The target was the large ribosomal subunit protein uL14 of Mesomycoplasma hyopneumoniae: MLQELSRLNVADNTGAKIVGVIRNLGGSVKKTSNIGDIVVVSVKKAIPNGMLKEGQVVKALIVRSTYGLRRKNGTHIKFDDNAVVIIKEDGTPRGTRVFGPIAREIREKGYLKIASLAQEVL

The starting binder was a nanobody (VHH), numbered sequentially and not by an antibody scheme: EVQLVESGGGLVQPGGSLTLSCAASGFTISNFDLAWYRQAPGKKRELVAYIFTDGDPSYMKSVKGRFTISRDNAKNSVYLQMNSLRAEDTAVYYCAAHNLKRGEQYWGQGTLVTVSS

Here is the predicted structure of the unmutated complex.
Amino acid sequence: MLQELSRLNVADNTGAKIVGVIRNLGGSVKKTSNIGDIVVVSVKKAIPNGMLKEGQVVKALIVRSTYGLRRKNGTHIKFDDNAVVIIKEDGTPRGTRVFGPIAREIREKGYLKIASLAQEVL
Amino acid sequence: EVQLVESGGGLVQPGGSLTLSCAASGFTISNFDLAWYRQAPGKKRELVAYIFTDGDPSYMKSVKGRFTISRDNAKNSVYLQMNSLRAEDTAVYYCAAHNLKRGEQYWGQGTLVTVSS
Repeated sequence: MLQELSRLNVADNTGAKIVGVIRNLGGSVKKTSNIGDIVVVSVKKAIPNGMLKEGQVVKALIVRSTYGLRRKNGTHIKFDDNAVVIIKEDGTPRGTRVFGPIAREIREKGYLKIASLAQEVL
Repeated sequence: EVQLVESGGGLVQPGGSLTLSCAASGFTISNFDLAWYRQAPGKKRELVAYIFTDGDPSYMKSVKGRFTISRDNAKNSVYLQMNSLRAEDTAVYYCAAHNLKRGEQYWGQGTLVTVSS
């Protein structure tokens, strides 16, 4: 599980590379974040001419975590990093490409555009 | 003209306290999240404290319990109470306002805080 101000990789082409979590928007008492949660993040590292700049505050969807999650069939999936996709207010991706695998729970939660941009859904 | 103007910076000894103020003009802060950032010499600017429109705060790990962010929508201002100051808190502190729905972002000019014995 991810705590407030945790660092996350950005798995899209918005130009942001690393973000820090400010708040989880998924619940009023929730102090940790995981795959499928929407978070408010600040951009900690960005490329010079990208869509997003350092210090900018945006919404993002967690698509990978090293903590992972347990599925109903008893399997547990974990990823090699903690990663987000930057999203618009309506939940669609701000970028046009998604890098690396994402959890299939992203598709199951209805983030179909984000899932369609991913090369691999696990 | 949209402005954020910081004040309250200065020289303070370790263990001391300081209150930073930031007054907004040219817009009302009620629809904005507000934040304090800092930048030490040779370092990247970092988010220190964030306060949502509903008054809920969030802090970077190293300042949690020592710093308090607050907002006063009636005075169109945001504050940072800094207690138990340490040498590593020395930086230029910037006020910022963020409207996530519109993508609007405004920055202040910064105020210097020096923590030195």

The site lay mainly on target strands, where I22, V40, V57 and V58 formed a hydrophobic patch bordered by R23, G55 and the loop residue E54. The binder's CDR2 lay around target I22 and R23, and its CDR3 covered the valines. From the framework, Y37 hydrogen-bonded to the backbone of target G55, and K44 formed a salt bridge with target E54.

All structures and effects described here were computed, not measured experimentally. Each variant was made from and compared with the template, the best design up to that point.

## Variant 1: Y50Q, L100R

Together, Y50Q in CDR2 and L100R in CDR3 gave a far poorer predicted binder. Y50 had rested against target I22 and V57, and L100 against the three valines. The variant could not be placed reliably, perhaps because polar side chains suited this greasy surface poorly.

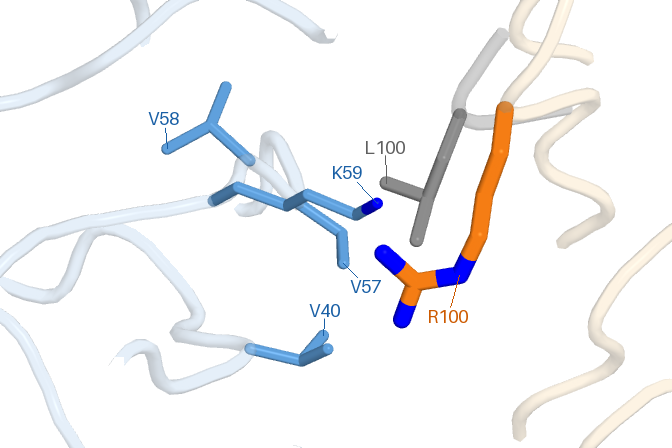
L100R overlaid on the template pose near target V40, V57, V58 and K59, with the old side chain gray, the new one orange and target residues blue. Dashes in these pictures mark polar contacts in a single prediction; a bond that most other predictions lack is treated as absent in the text.

## Variant 2: D54N

The CDR2 substitution D54N was predicted to be neutral and was not retained. The uncharged amide lost the salt bridge to target R23 and made no lasting contact. That bridge therefore seemed dispensable, possibly because binder D56 also paired with the arginine.

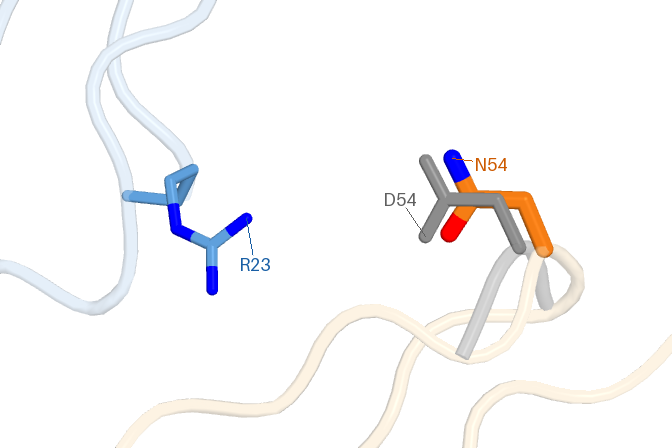
D54N beside target R23.

## Variant 3: Y50R

With Y50R alone, computed binding went down sharply. No dependable binding mode emerged, suggesting that a flexible, charged side chain could not replace the ring against target I22 and V57.

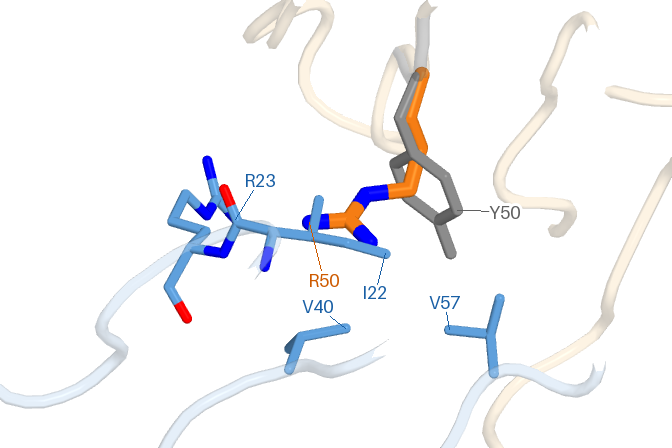
Y50R on the template pose, near target I22, R23, V40 and V57.

## Variant 4: Y59H

Y59H in CDR2 was expected to reduce affinity. Both rings only grazed target L5, but binder L100 lost its contact with target V58, so the effect may have been indirect.

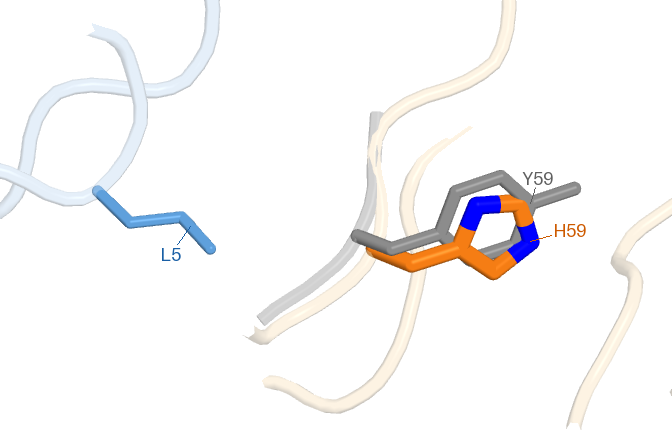
Y59H beside target L5.

## Variant 5: Y50V, S58D

The CDR2 pair Y50V and S58D was predicted to be strongly deleterious, and the binder's position became uncertain. Valine may have been too short to span target I22 and V57, while aspartate put a charge where S58 had hydrogen-bonded to the I22 backbone. Their effects could not be separated.

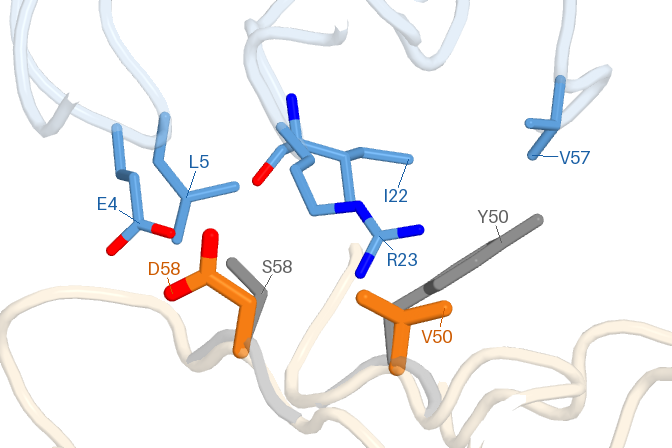
S58D and Y50V on the template pose, near target E4, L5, I22 and V57.

## Variant 6: D54P, Y59R, L100H

Combining D54P, Y59R and L100H produced a much poorer predicted binder, with no well-defined complex. Proline removed a charge partner of target R23, arginine replaced the ring near target L5, and histidine brought polarity to the valine patch. Any of these could have contributed.

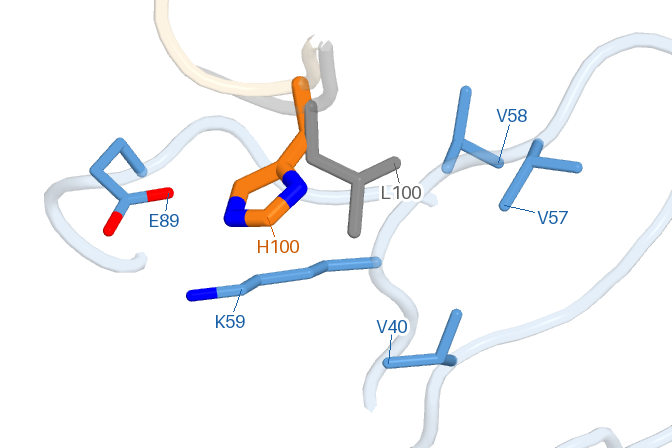
L100H on the template pose, near target V40, V57, V58 and E89.

## Variant 7: Y59N

Computed binding went down with Y59N, and the modelled arrangement was unreliable. The tyrosine's marginal contact with target L5 did not explain the loss.

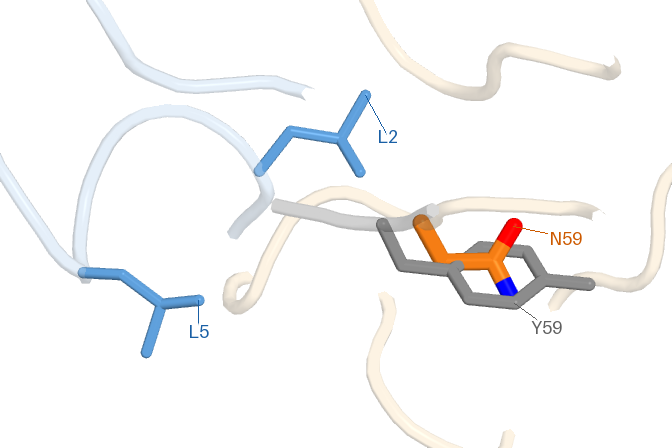
Y59N near target L2 and L5.

## Variant 8: Q105A

Q105A in CDR3 was predicted to be deleterious. Glutamine had hydrogen-bonded to the backbone of target G55, which a methyl side chain cannot do. That bond may have mattered in this template, although the variant's own contacts were uncertain.

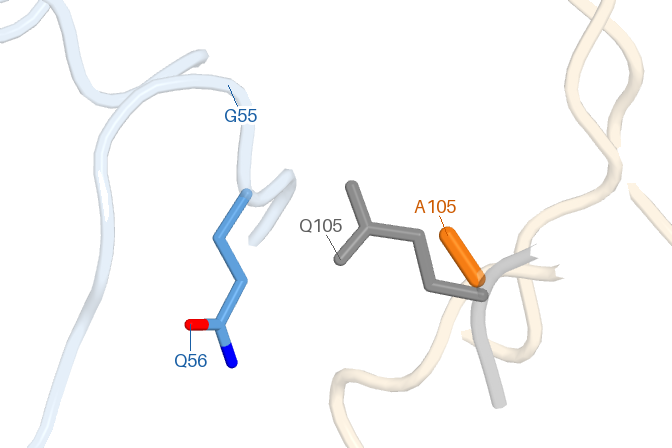
Q105A beside target G55 and Q56.

## Variant 9: S58Y

S58Y gave a better predicted binder and became the template. Serine's hydrogen bond to the backbone of target I22 gave way to tyrosine packing against that residue, while binder framework residue L47 lost contact with it. Covering the isoleucine with a broad ring apparently outweighed both losses.

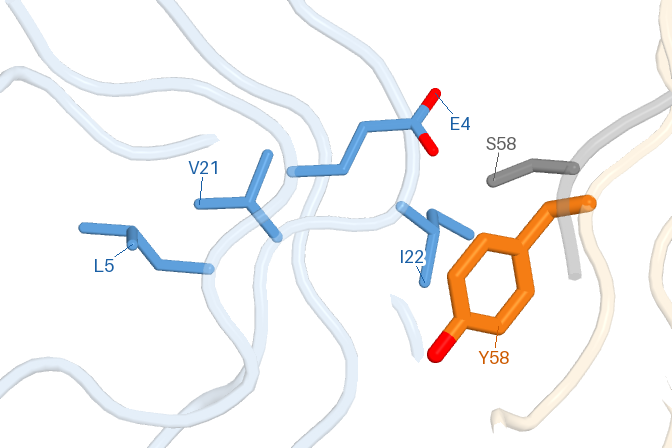
S58Y near target E4, L5, V21 and I22.

## Variant 10: Y50R, D54Y, L100I

Y50R, D54Y and L100I together were expected to reduce affinity greatly. The original residues had engaged target I22, R23 and the valine patch, and no clear interface replaced those contacts. Y50R was the likeliest cause, given its earlier effect alone.

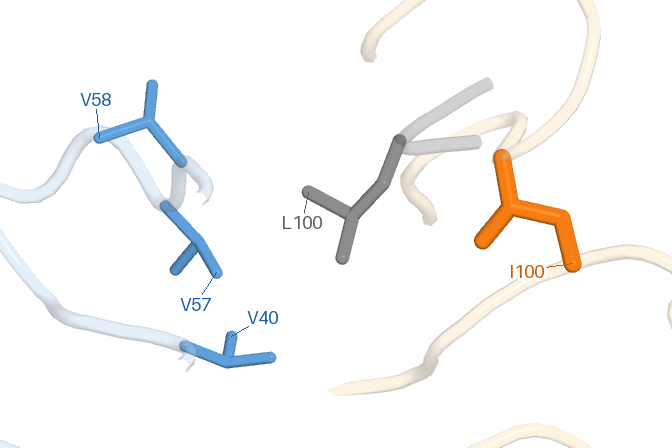
L100I on the template pose, near target V40, V57 and V58.

## Variant 11: D56W

Computed binding went up with D56W in CDR2, which was carried forward. A salt bridge to target R23 was exchanged for packing against the same residue. Arginine's flat guanidinium group and aliphatic stem can both lie against an aromatic ring, a plausible source of the gain.

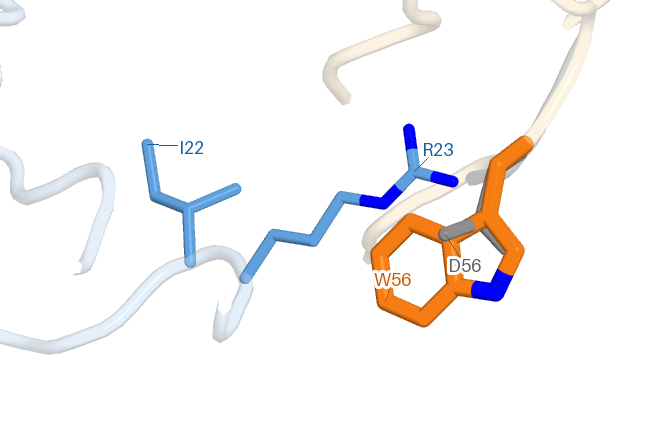
D56W beside target I22 and R23.

## Variant 12: L100I

L100I left computed binding essentially unchanged, and the template kept leucine. Isoleucine preserved the contacts with target V40 and V57 and also reached V58, but the patch seemed to accept either isomer about equally.

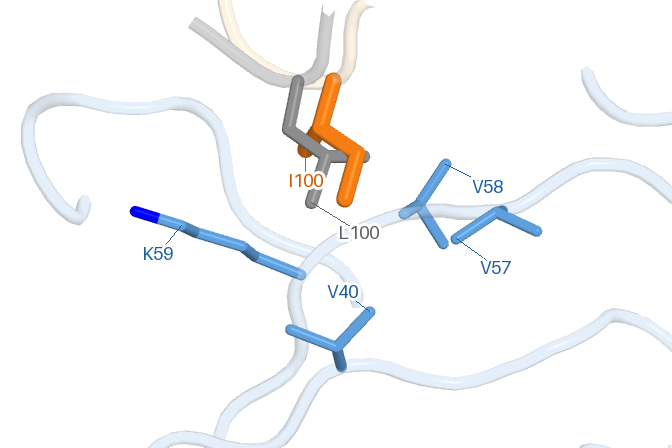
L100I near target V40, V57, V58 and K59.

## Variant 13: F52W, D54E, Y58M

The CDR2 combination F52W, D54E and Y58M was predicted to be highly deleterious. It enlarged the ring lying against target I22, R23 and V40, lengthened the acid paired with R23, and took another ring away from I22. Without a trustworthy model of the complex, the cause remained open.

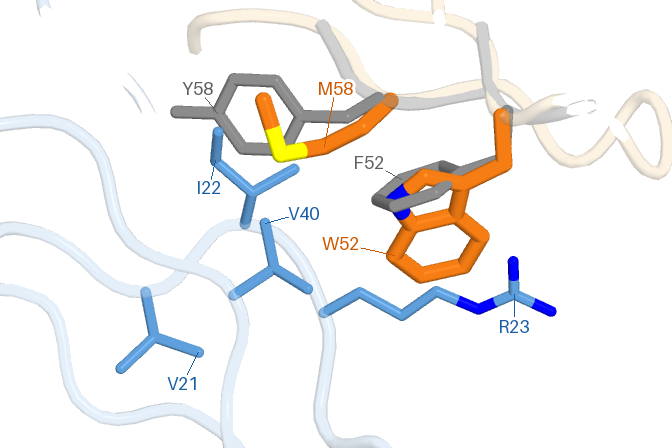
F52W and Y58M on the template pose, near target V21, I22, R23 and V40.

## Variant 14: H98F

H98F in CDR3 made a far poorer predicted binder. Histidine had only brushed target V57 in this template, and phenylalanine held no persistent contact, although binder Y58 gained one with target L5. These small shifts did not account for so large a drop.

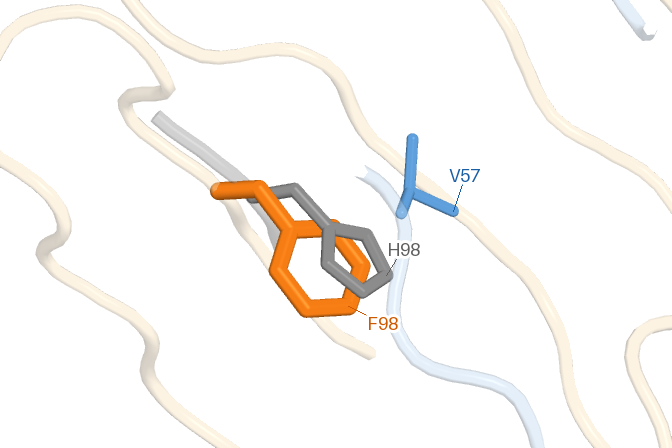
H98F beside target V57.

## Variant 15: W56Y, L100I

W56Y with L100I was expected to enhance affinity, and both entered the template. Tyrosine kept a ring against target R23, while position 100 shifted from target V40 and V57 to V57 and V58. Since L100I alone had been neutral, the gain probably came from W56Y or from the pairing.

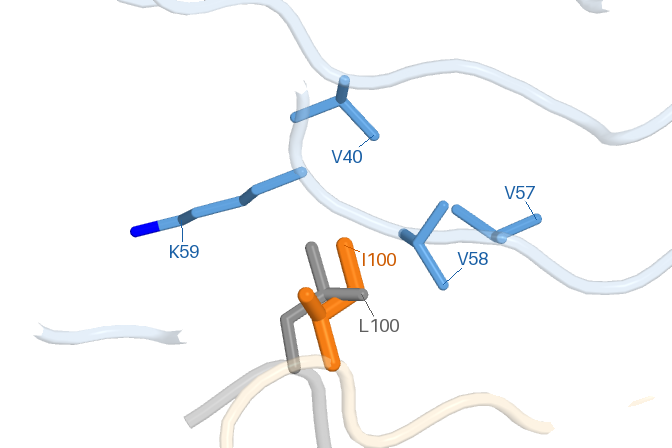
L100I with target V40, V57, V58 and K59.

## Variant 16: F52Y, Y56N, Y58I

Computed binding fell steeply with F52Y, Y56N and Y58I, and the binder had no settled placement. The substitutions added a hydroxyl to the ring beside target V40 and removed rings from target R23 and I22. Lost aromatic packing, a buried polar group or both may have been responsible.

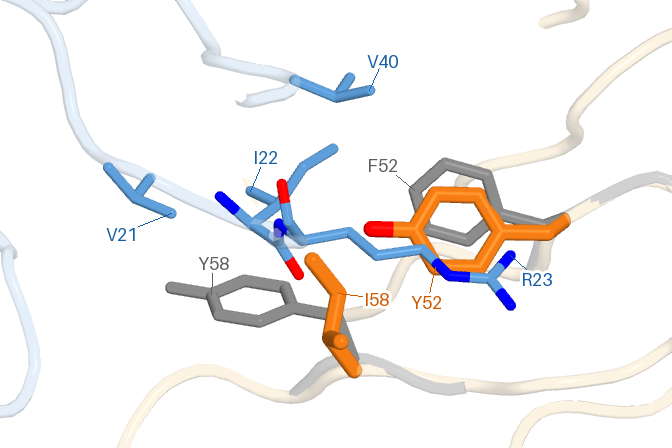
F52Y and Y58I on the template pose, near target V21, I22, R23 and V40.

## Variant 17: F52W

On its own, F52W was expected to reduce affinity severely. Phenylalanine had nestled among target I22, R23 and V40, whereas tryptophan yielded no reliable fit. The indole was probably too bulky, which could also explain variant 13.

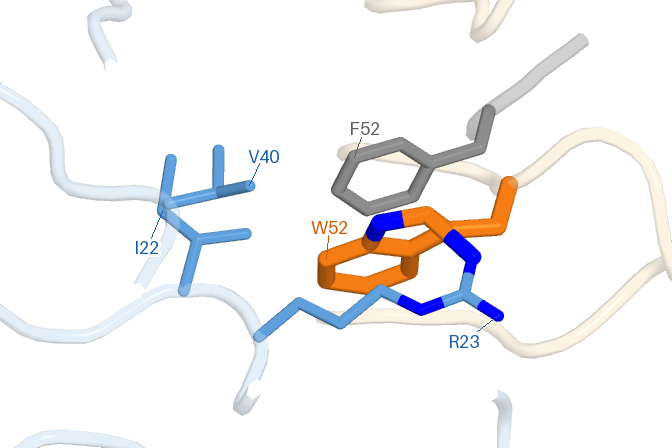
F52W on the template pose, near target I22, R23 and V40.

## Variant 18: H98I, G103I, Q105S

The CDR3 substitutions H98I, G103I and Q105S were jointly predicted to be beneficial and were retained. I98 maintained the contact with target V57, and I103 lay against target Q56 and R94, where glycine had made no stable contact. S105 did not engage the target, but Q105 had by then only skimmed target G55 and Q56. The new packing may have helped, although none of the three substitutions was tested alone.

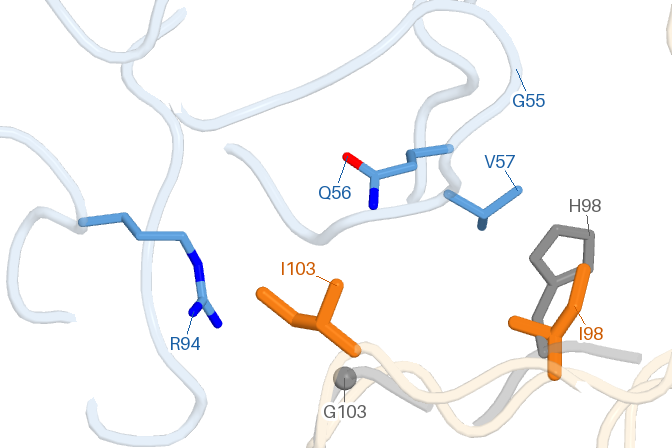
G103I and H98I near target G55, Q56, V57 and R94.

## The final design

Variant 18 was the best design overall and a far better predicted binder than the starting nanobody, with a confidently modelled interface. It carried D56Y, S58Y, H98I, L100I, G103I and Q105S: EVQLVESGGGLVQPGGSLTLSCAASGFTISNFDLAWYRQAPGKKRELVAYIFTDGYPYYMKSVKGRFTISRDNAKNSVYLQMNSLRAEDTAVYYCAAINIKRIESYWGQGTLVTVSS

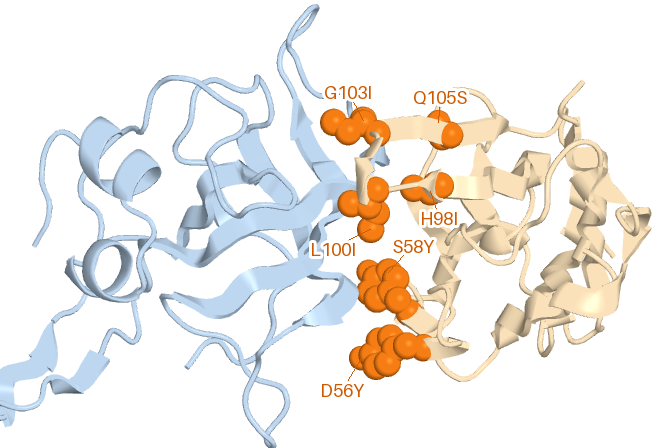
The final complex, with the target pale blue, the binder pale orange and side chains that differ from the start as orange spheres.

The predictions favored an aromatic CDR2 around target I22 and R23: tyrosine at binder position 50, phenylalanine at 52, and tyrosines at 56 and 58. In CDR3 they favored leucine or isoleucine at 100 over the target valines and, as a set with S105, isoleucines at 98 and 103. Polar contacts completed the interface, with binder Y37, K44 and D54 meeting target G55, E54 and R23, respectively, while binder K101 lay against target E89.

The changes to avoid were arginine at binder position 50, tryptophan at 52, phenylalanine at 98, histidine or asparagine at 59 and, at least in the starting design, alanine at 105. Glutamine or valine at 50 and polar residues at 100 were also suspect, though tested only in combinations. Overall, the models favored covering the hydrophobic patch and its neighboring arginine with aromatic and aliphatic side chains sized to each position.